# Design review: a minibinder for the glutamate mutase sigma subunit

The target was the sigma subunit of bacterial glutamate mutase, the component of the enzyme that holds its vitamin B12 cofactor.

Target sequence: MSTKQKVLVTGVIGSDTHIVGNRILSMALEAAGYKVIALGALTPAGDFVKAAVETAADAIMVSSLYGQGELDCRGFRELCIEAGLDDILLYLGGNLVVGKHAWPEVEQRFLDMGFDRAAPPGTRIETVIEWLARDFAARDQRQHPVKA

Starting minibinder, 71 residues: NMSLEEKLKEIFEDFVEDLKNAYEQYISNKEFIKKVEKDPKEKLKKLLELYFELVKQIKEEFIEKVEEALQ

In silico complex, binder last:
């Protein structure tokens, strides 16, 4: 069992200046026992990746608002891979929907970009915490498989 | 091309939905913090302050959209 506190990098990507939802997320993640490195608003993808390398982060939690998330998040997984973060968890949340688009369609686009999870508006914090626990457990199994 | 009435109806529906999501986020985070924190009072106070900030942002966006539609 891992005894090391997991490290999460949070922030609001691109030109998105609405930080309040990201502050709420960061507070809840700290309450859940994670170490949170909060980058704030107007954070380009490269700064998330740089912070994740410098802190040996286990996950990057990106917020995007006002429906520009697809443009802002394009290429994010590739930047992680180029920096040697092949196995880092990459989550996306915030106001991701433009107009009346169906959530499953929007979700699939972000998953196809390489995000491990995309959260619609109103997603409960317990769901995010459960995702983190499940996804970290799966990653730990790949890195430390039980020997026959 | 939507009529003014249709534009205003959609703007109001989005506003109500945004408020509903904000309230659900507040309730979800409140219940979580109460469950995991030994002494949650300061975090709960901060959460309520952030919720009111979020509601203020939602109201400001709504007013801006209505003003744009009335142009």
């Amino acid at each position: 069992m891992s005894t090391k506190q997991k490290v999460l990098v949070t922030g609001v990507i691109g030109s998105d200046t609405h930080i309040v939802g990201n502050r709420i997320l960061s507070m809840a993640l700290e309450a859940a026992g994670y170490k949170v490195i909060a980058l704030g608003a107007l954070t380009p993808a490269g700064d998330f990746v740089k912070a994740a390398v410098e802190t040996a982060a286990d996950a990057i939690m990106v917020s995007s608002l006002y429906g520009q998330g697809e443009l802002d998040c394009r290429g994010f997984r590739e930047l992680c891979i180029e920096a040697g973060l092949d196995d880092i968890l990459l989550y996306l949340g915030g106001n991701l929907v433009v107009g009346k688009h169906a959530w499953p369609e929007v979700e699939q686009r972000f998953l196809d970009m390489g995000f491990d999870r995309a959260a619609p508006p109103g997603t409960r914090i317990e769901t995010v915490i459960e995702w983190l626990a499940r996804d970290f457990a799966a990653r730990d199994q790949r890195q430390h498989p039980v020997k026959a | 091309n939507m009529s003014l009435e249709e534009k205003l109806k959609e703007i109001f529906e989005d506003f109500v939905e945004d408020l509903k999501n904000a309230y659900e986020q507040y309730i979800s985070n409140k219940e979580f913090i109460k469950k995991v924190e030994k002494d949650p009072k300061e975090k709960l106070k901060k959460l309520l302050e952030l919720y009111f900030e979020l509601v203020k942002q939602i109201k400001e966006e709504f007013i801006e959209k209505v003003e744009e539609a009335l142009q």

The site on the target centred on a helix that presented Val20, Ile24, Met27, Ala28 and Ala31, with His18 in the loop just before it. Alongside lay a loop carrying Pro121 to Arg124 and a helix bearing Ile125, Glu126 and Ile129. The binder met this surface with two helices, helix 1 reaching across both segments and helix 2 lying along the first.

All structures and outcomes here were computed rather than measured, so the predicted effects on binding may be mistaken.

## 1. Asn29Val

Replacing binder Asn29 with valine, in helix 1, greatly increased predicted affinity over the start. Asparagine had rested against target Ile24 and Ile125, and valine kept both while also reaching target Ala28. A small hydrocarbon probably suited this nonpolar patch better than an amide, which is costly to bury without hydrogen-bond partners. Nearby, binder Gln25 gained a hydrogen bond to the backbone of target Gly21, and binder Ile33 met target Met27. This variant became the current lead.

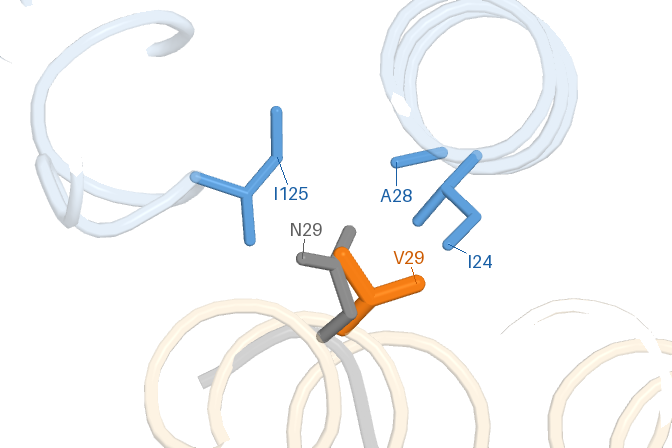
Asn29Val beside target Ile24, Ala28 and Ile125, with the old side chain in gray, the new one in orange and target residues in blue. Only one of the repeated predictions is pictured each time, with dashes for its possible hydrogen bonds; the text follows the consensus of the predictions, so the two can differ.

## 2. Phe32His

Phe32His, one turn further along helix 1, scored below the current lead. Phenylalanine had covered target Ala31, Ala32, Ile125 and Ile129, whereas histidine let go of Ala31. Its smaller, more polar ring was likely a poorer match for these aliphatic side chains, and phenylalanine stayed.

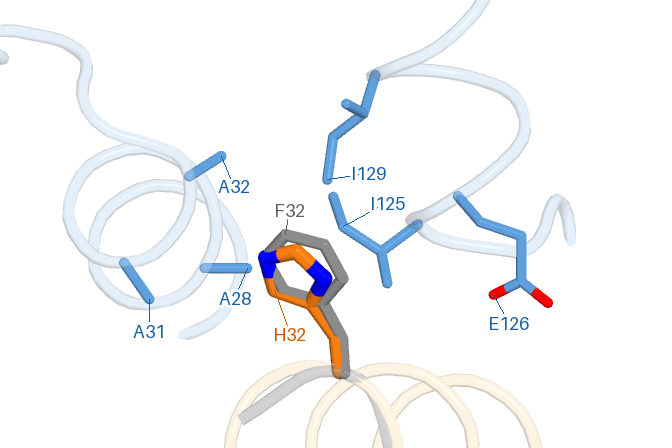
Phe32His among target Ala31, Ala32, Ile125 and Ile129.

## 3. Gln57Glu

Predicted affinity increased with Gln57Glu in helix 2. In the current lead, glutamine had leaned on target His18. Glutamate held that contact, touched target Val20 and formed hydrogen bonds to the backbone of target Ile19 and Val20. These residues began a helix, where exposed backbone NH groups and the helix dipole tend to favor a negative charge, which plausibly explained the gain. The replacement was carried forward with Val29.

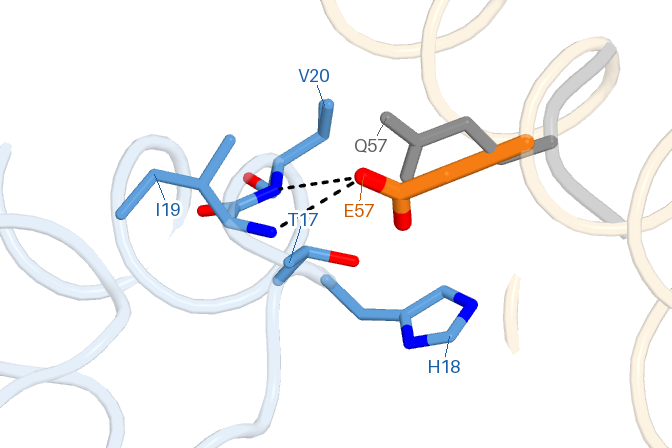
Gln57Glu next to target Thr17, His18, Ile19 and Val20.

## 4. Ile33Leu

Ile33Leu, in helix 1, left predicted affinity essentially unchanged. Isoleucine had sat against target Met27, while leucine only grazed target Met27 and Ala31. Close packing at this position seemed to contribute little, and the replacement was not adopted.

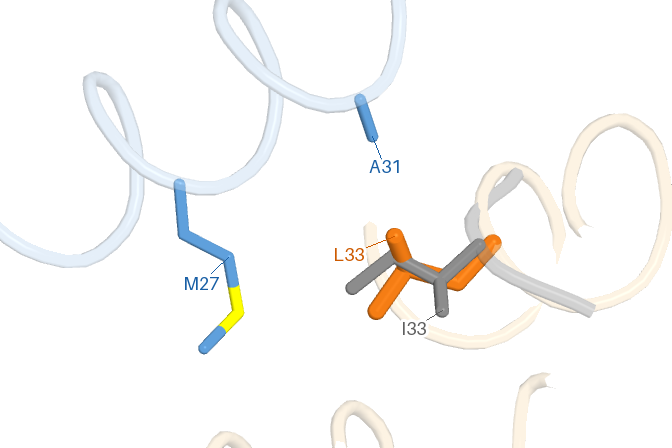
Ile33Leu with target Met27 and Ala31.

## 5. Glu24Leu/Phe32Leu

The helix 1 pair Glu24Leu/Phe32Leu scored about level with the current lead. Binder position 24 remained peripheral, brushing target Gly122 before and target Arg124 afterwards. Binder Leu32 settled on target Ala28 and Ala31, giving up the ring's contacts with target Ala32, Ile125 and Ile129.

Among other shifts, binder Ser28 gained a hydrogen bond to target Arg124, and binder Gln25 lost its bond to target Gly21. Leucine may have been an adequate hydrophobic substitute for phenylalanine, although it was never tested alone. Neither replacement was kept.

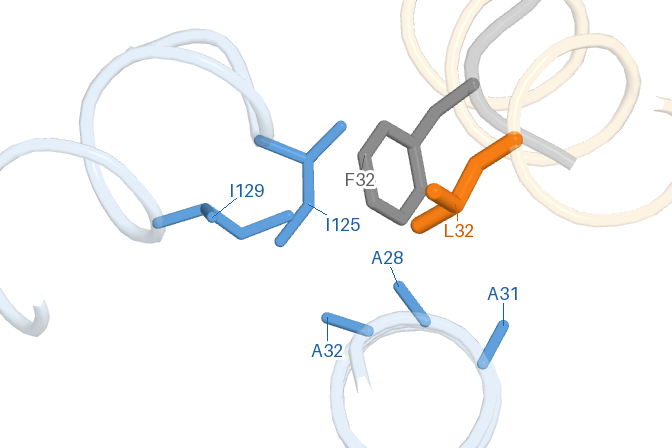
Phe32Leu amid target Ala28, Ala31, Ala32, Ile125 and Ile129.

## 6. Phe32Val

With Phe32Val, predicted affinity decreased. Valine touched target Glu126 and Ile129 but no longer reached target Ala31, Ala32 or Ile125, and a salt bridge between binder Glu31 and target Arg124 disappeared. Taken with the histidine and leucine variants, this suggested that the position needed a nonpolar side chain long enough to reach target Ala31. The current lead retained Phe32.

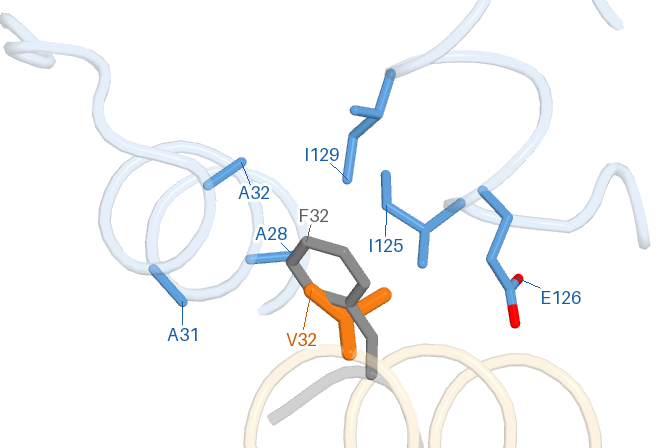
Phe32Val shown with target Ala31, Ala32, Ile125, Glu126 and Ile129.

## 7. Asp14Glu

Asp14Glu made no appreciable difference to predicted affinity. Neither acid held a lasting contact with the target from this early part of helix 1, so the added length apparently had nothing to act on. Aspartate remained.

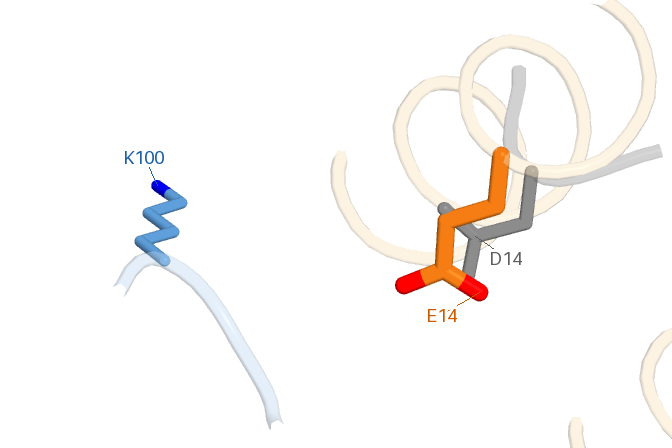
Asp14Glu and target Lys100.

## 8. Val29Ile

Val29Ile scored far below the current lead and was discarded. Isoleucine touched the same target residues as valine: Ile24, Ala28 and Ile125. Binder Leu54 gained contact with target Ile24, and binder Gln25 lost its hydrogen bond to target Gly21, but both changes had also occurred without penalty in step 5. The contacts therefore did not explain so large a drop. One possibility was that the space fitted valine too closely to accept another carbon.

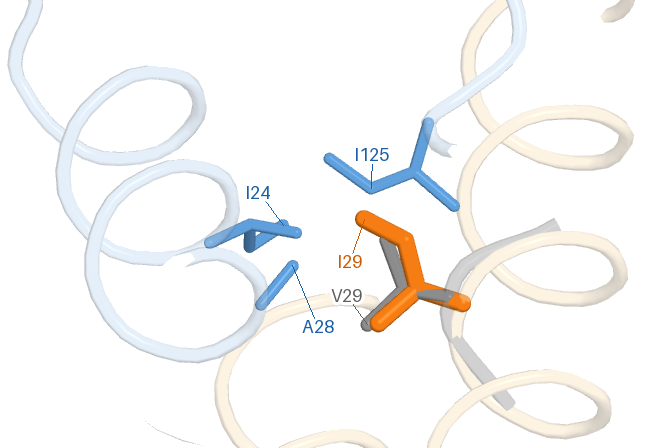
Val29Ile against target Ile24, Ala28 and Ile125.

## 9. Asn21Gly/Leu54Val

A large decrease in predicted affinity followed Asn21Gly/Leu54Val. In helix 1, glycine gave up the contact that asparagine had made with target Pro121. In helix 2, valine still met target Val20, as leucine had. Both new residues were smaller and are generally less favorable in helices, so looser packing or a less stable fold could have contributed. The loss could not be assigned to either replacement, and both were dropped.

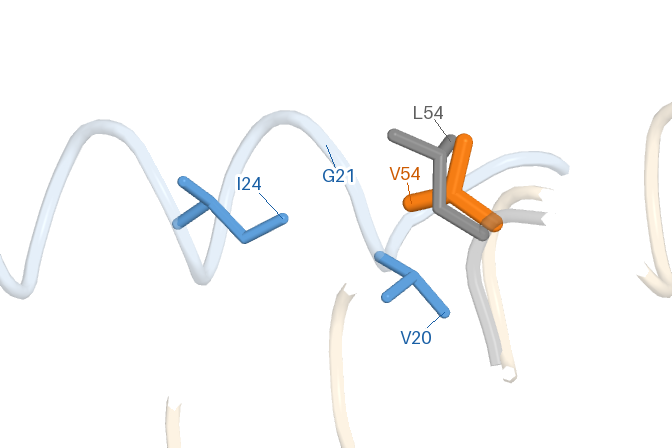
Leu54Val near target Val20, Gly21 and Ile24.

## 10. Glu10Tyr/Ser28Asp

Glu10Tyr/Ser28Asp, both in helix 1, sharply decreased predicted affinity. Binder Glu10 had only skimmed target Lys100, and tyrosine found no stable partner. Binder Ser28 had lain against target Arg124 while hydrogen bonding to target Glu126 and the backbone of target Ile125. Aspartate kept the backbone bond and formed a salt bridge with the arginine, but lost the bond to the glutamate.

The binder also shifted on the target, and its Glu31 no longer paired with target Arg124. Placing a carboxylate near target Glu126 may have been unfavorable, though the step did not separate the replacements. Neither went forward.

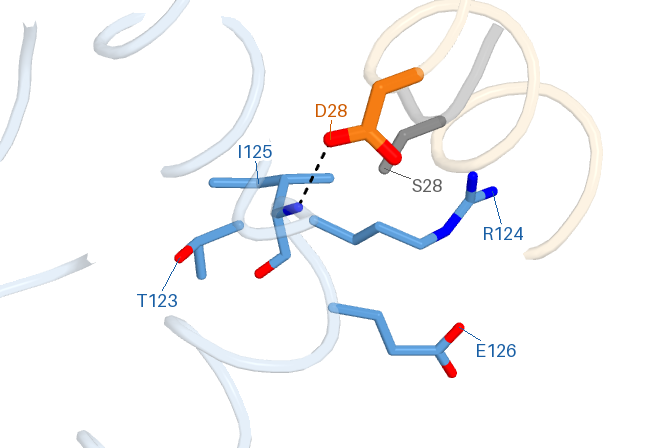
Ser28Asp alongside target Thr123, Arg124, Ile125 and Glu126.

## 11. Lys46Ile

Predicted affinity held steady with Lys46Ile in helix 2. Both side chains rested on target Met27. The hydrocarbon portion of lysine presumably already supplied what that contact required, and lysine was retained.

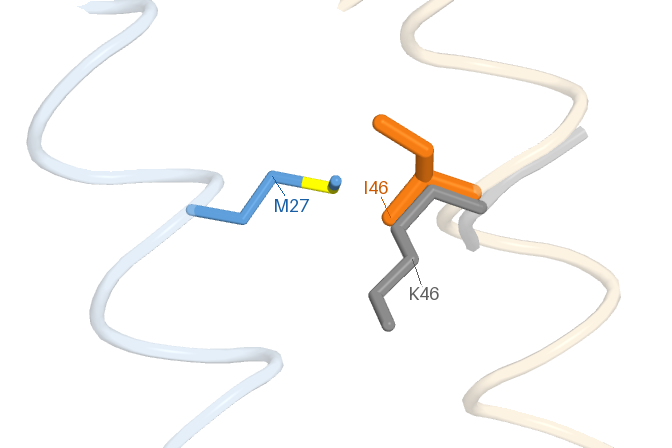
Lys46Ile beside target Met27.

## 12. Glu57Leu

Glu57Leu put the design far below the current lead. Leucine still touched target Val20, but it lost target His18 and could not hydrogen bond to the backbone of target Ile19 and Val20. The binder moved as well, with its Asn21 leaving target Pro121 and its Ile33 leaving target Met27. This supported the inference that glutamate anchored helix 2 through polar bonds that a hydrocarbon could not replace. Glu57 stayed in the binder.

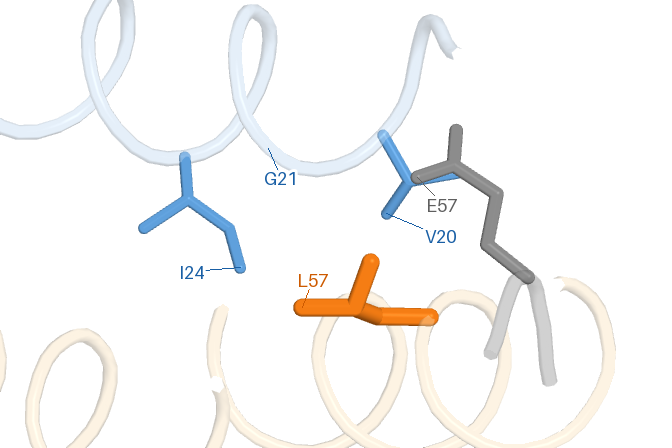
Glu57Leu near target Val20, Gly21 and Ile24, with the old binder superimposed on the new pose.

## 13. Gln25Phe/Phe62Tyr

Gln25Phe/Phe62Tyr increased predicted affinity. In helix 1, glutamine had contacted target Ile24 and hydrogen bonded to the backbone of target Gly21. Phenylalanine surrendered that bond but spread across target Ile24 and Leu25. Binder position 62, in helix 2, had no persistent target contact with either ring.

Broader hydrophobic burial by binder Phe25 was a plausible explanation, but neither replacement was tested alone, and an indirect effect of the tyrosine remained possible. Both joined Val29 and Glu57 in the current lead.

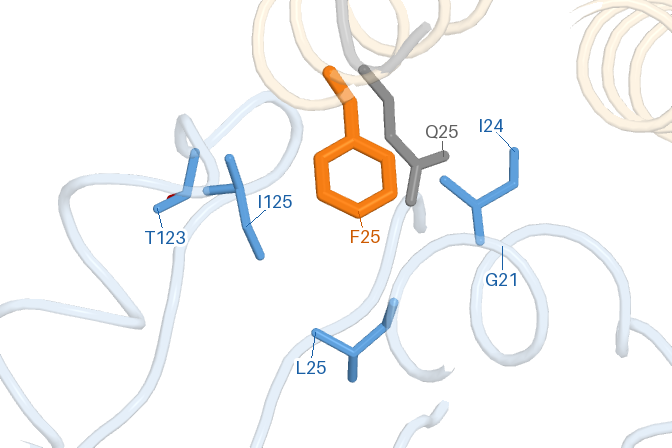
Gln25Phe with target Gly21, Ile24, Leu25, Thr123 and Ile125.

## 14. Asp18Met/Ala22Asn

Asp18Met/Ala22Asn, in helix 1, scored on a par with the current lead. Aspartate had only brushed target Asn95, whereas methionine lay against target Tyr66, Asn95 and Val98. Asparagine added a hydrogen bond to target Asn95 where alanine had made no regular contact.

Binder Asp14 and Glu17 also reached target Val98, while binder Glu57 lost its bond to the backbone of target Val20. Gains and losses may have cancelled, or the added surface may have been worth little. The pair was set aside.

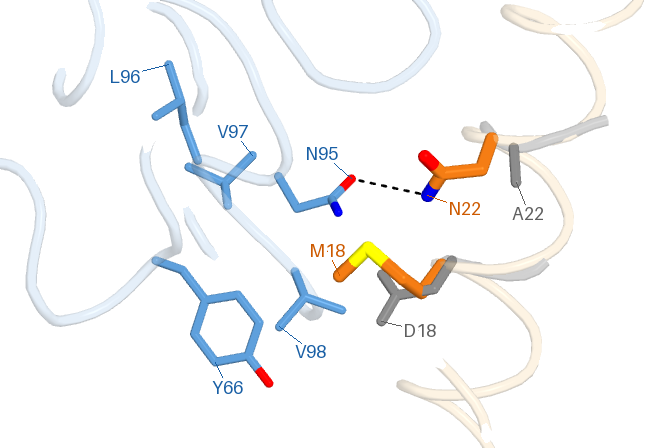
Asp18Met/Ala22Asn facing target Tyr66, Asn95 and Val98.

## 15. Ser28Met

Ser28Met decreased predicted affinity. Methionine made contact with target Arg124 and Ile125 but lacked serine's hydrogen bond to the backbone of the latter. Binder Asn21 also came away from target Pro121 and Gly122, and binder Glu57 lost its bond to target Val20. New contacts, including a salt bridge from binder Glu53 to target Arg23, evidently did not compensate. A small hydroxyl appeared to suit the start of this target helix better than a long nonpolar chain, and serine was kept.

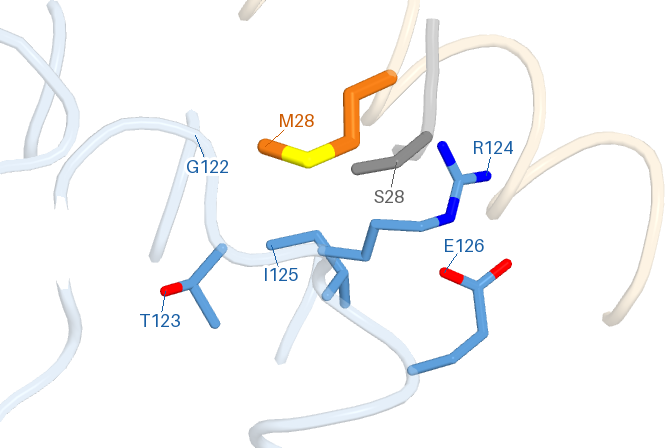
Ser28Met along the target stretch from Gly122 to Glu126.

## 16. Glu24Val/Lys46Arg

There was no clear change in predicted affinity with Glu24Val/Lys46Arg. Valine, like glutamate, made only glancing contact with target Gly122 and Arg124. Arginine preserved lysine's contact with target Met27, although its positive charge came close to that of target Arg23. As in steps 5 and 11, both binder positions appeared tolerant. The current lead stood.

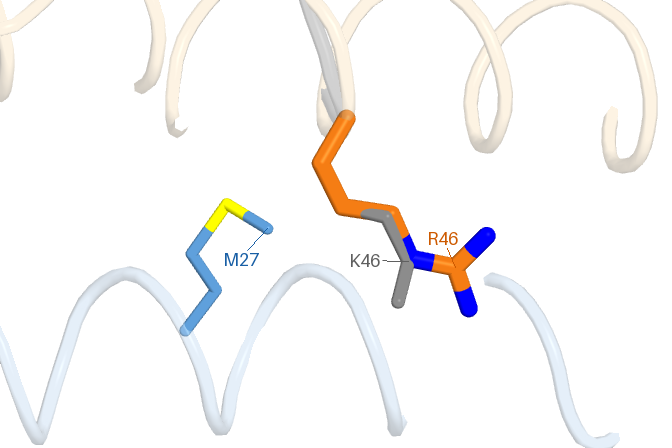
Lys46Arg next to target Met27.

## 17. Val29Trp/Lys65Trp

The Val29Trp/Lys65Trp variant scored far below the current lead and was rejected. It could not be placed reliably on the target, so its contacts could not be interpreted. Binder Val29 had nestled among target Ile24, Ala28 and Ile125, while binder Lys65, in helix 2, had no consistent target partner. Crowding at position 29 would agree with the isoleucine result, but a contribution from the other tryptophan could not be excluded.

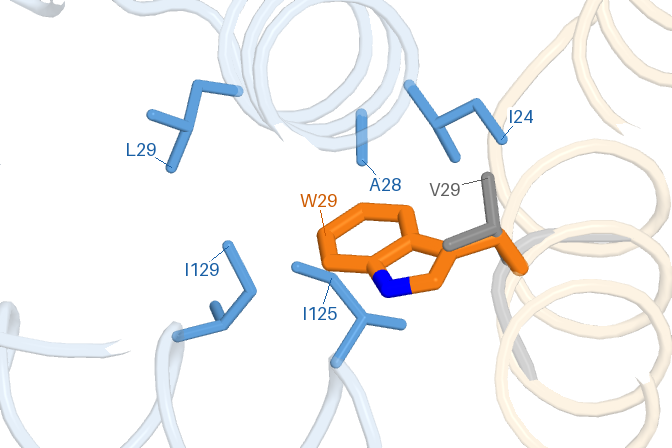
Val29Trp overlaid on the earlier design's pose, with target Ile24, Ala28, Leu29, Ile125 and Ile129.

## 18. Asp18Asn/Phe52Ile

Asp18Asn/Phe52Ile left predicted affinity about where it was. Binder position 18 grazed target Asn95 with or without its charge, and position 52, in helix 2, made no sustained target contact in either form. Both probably lay too far from the core of the interface to matter much, and neither replacement was taken up.

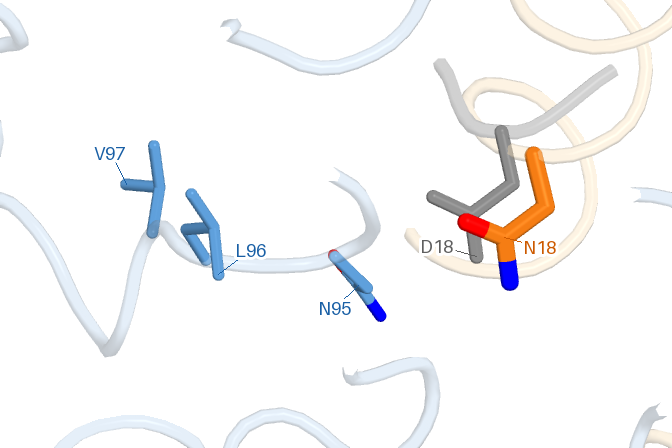
Asp18Asn near target Asn95, Leu96 and Val97.

## The final design and what the target favored

The best design was the lead from step 13, carrying Gln25Phe/Asn29Val/Gln57Glu/Phe62Tyr. It scored far above the start, and its interface was predicted with confidence.

Final sequence: NMSLEEKLKEIFEDFVEDLKNAYEFYISVKEFIKKVEKDPKEKLKKLLELYFELVKEIKEEYIEKVEEALQ

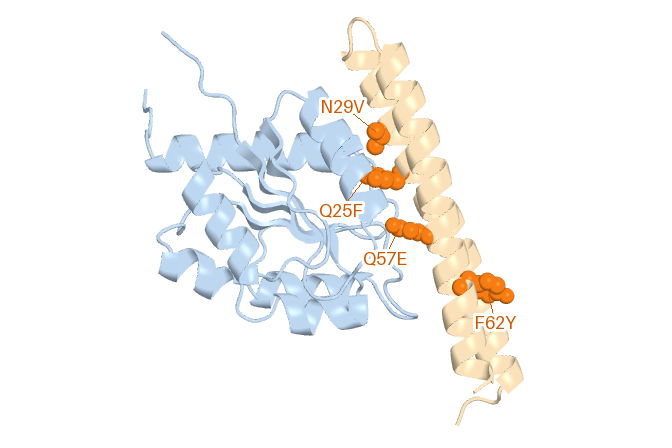
The final complex, with the target in pale blue, the binder in pale orange and side chains that differ from the start as orange spheres.

The predictions favored a closely fitted hydrophobic face on binder helix 1. Position 29 did best with valine against target Ile24, Ala28 and Ile125. Position 32 suited a large nonpolar side chain, either phenylalanine or possibly leucine. Phenylalanine at position 25, over target Ile24 and Leu25, was favored in combination with binder Tyr62. On helix 2, binder Leu47, Leu50 and Leu54 together covered target Val20, Ile24 and Met27, although their individual contributions were not isolated.

Polar side chains were preferred where the target's helices began: serine at binder position 28 for the backbone of target Ile125, and glutamate at position 57 for that of target Ile19 and Val20. The replacements tried at binder positions 14, 18, 22, 24, 33, 46 and 52 made little difference. The predictions argued against asparagine or anything larger than valine at 29, histidine or valine at 32, methionine at 28 and leucine at 57, as well as the pairs Asn21Gly/Leu54Val and Glu10Tyr/Ser28Asp.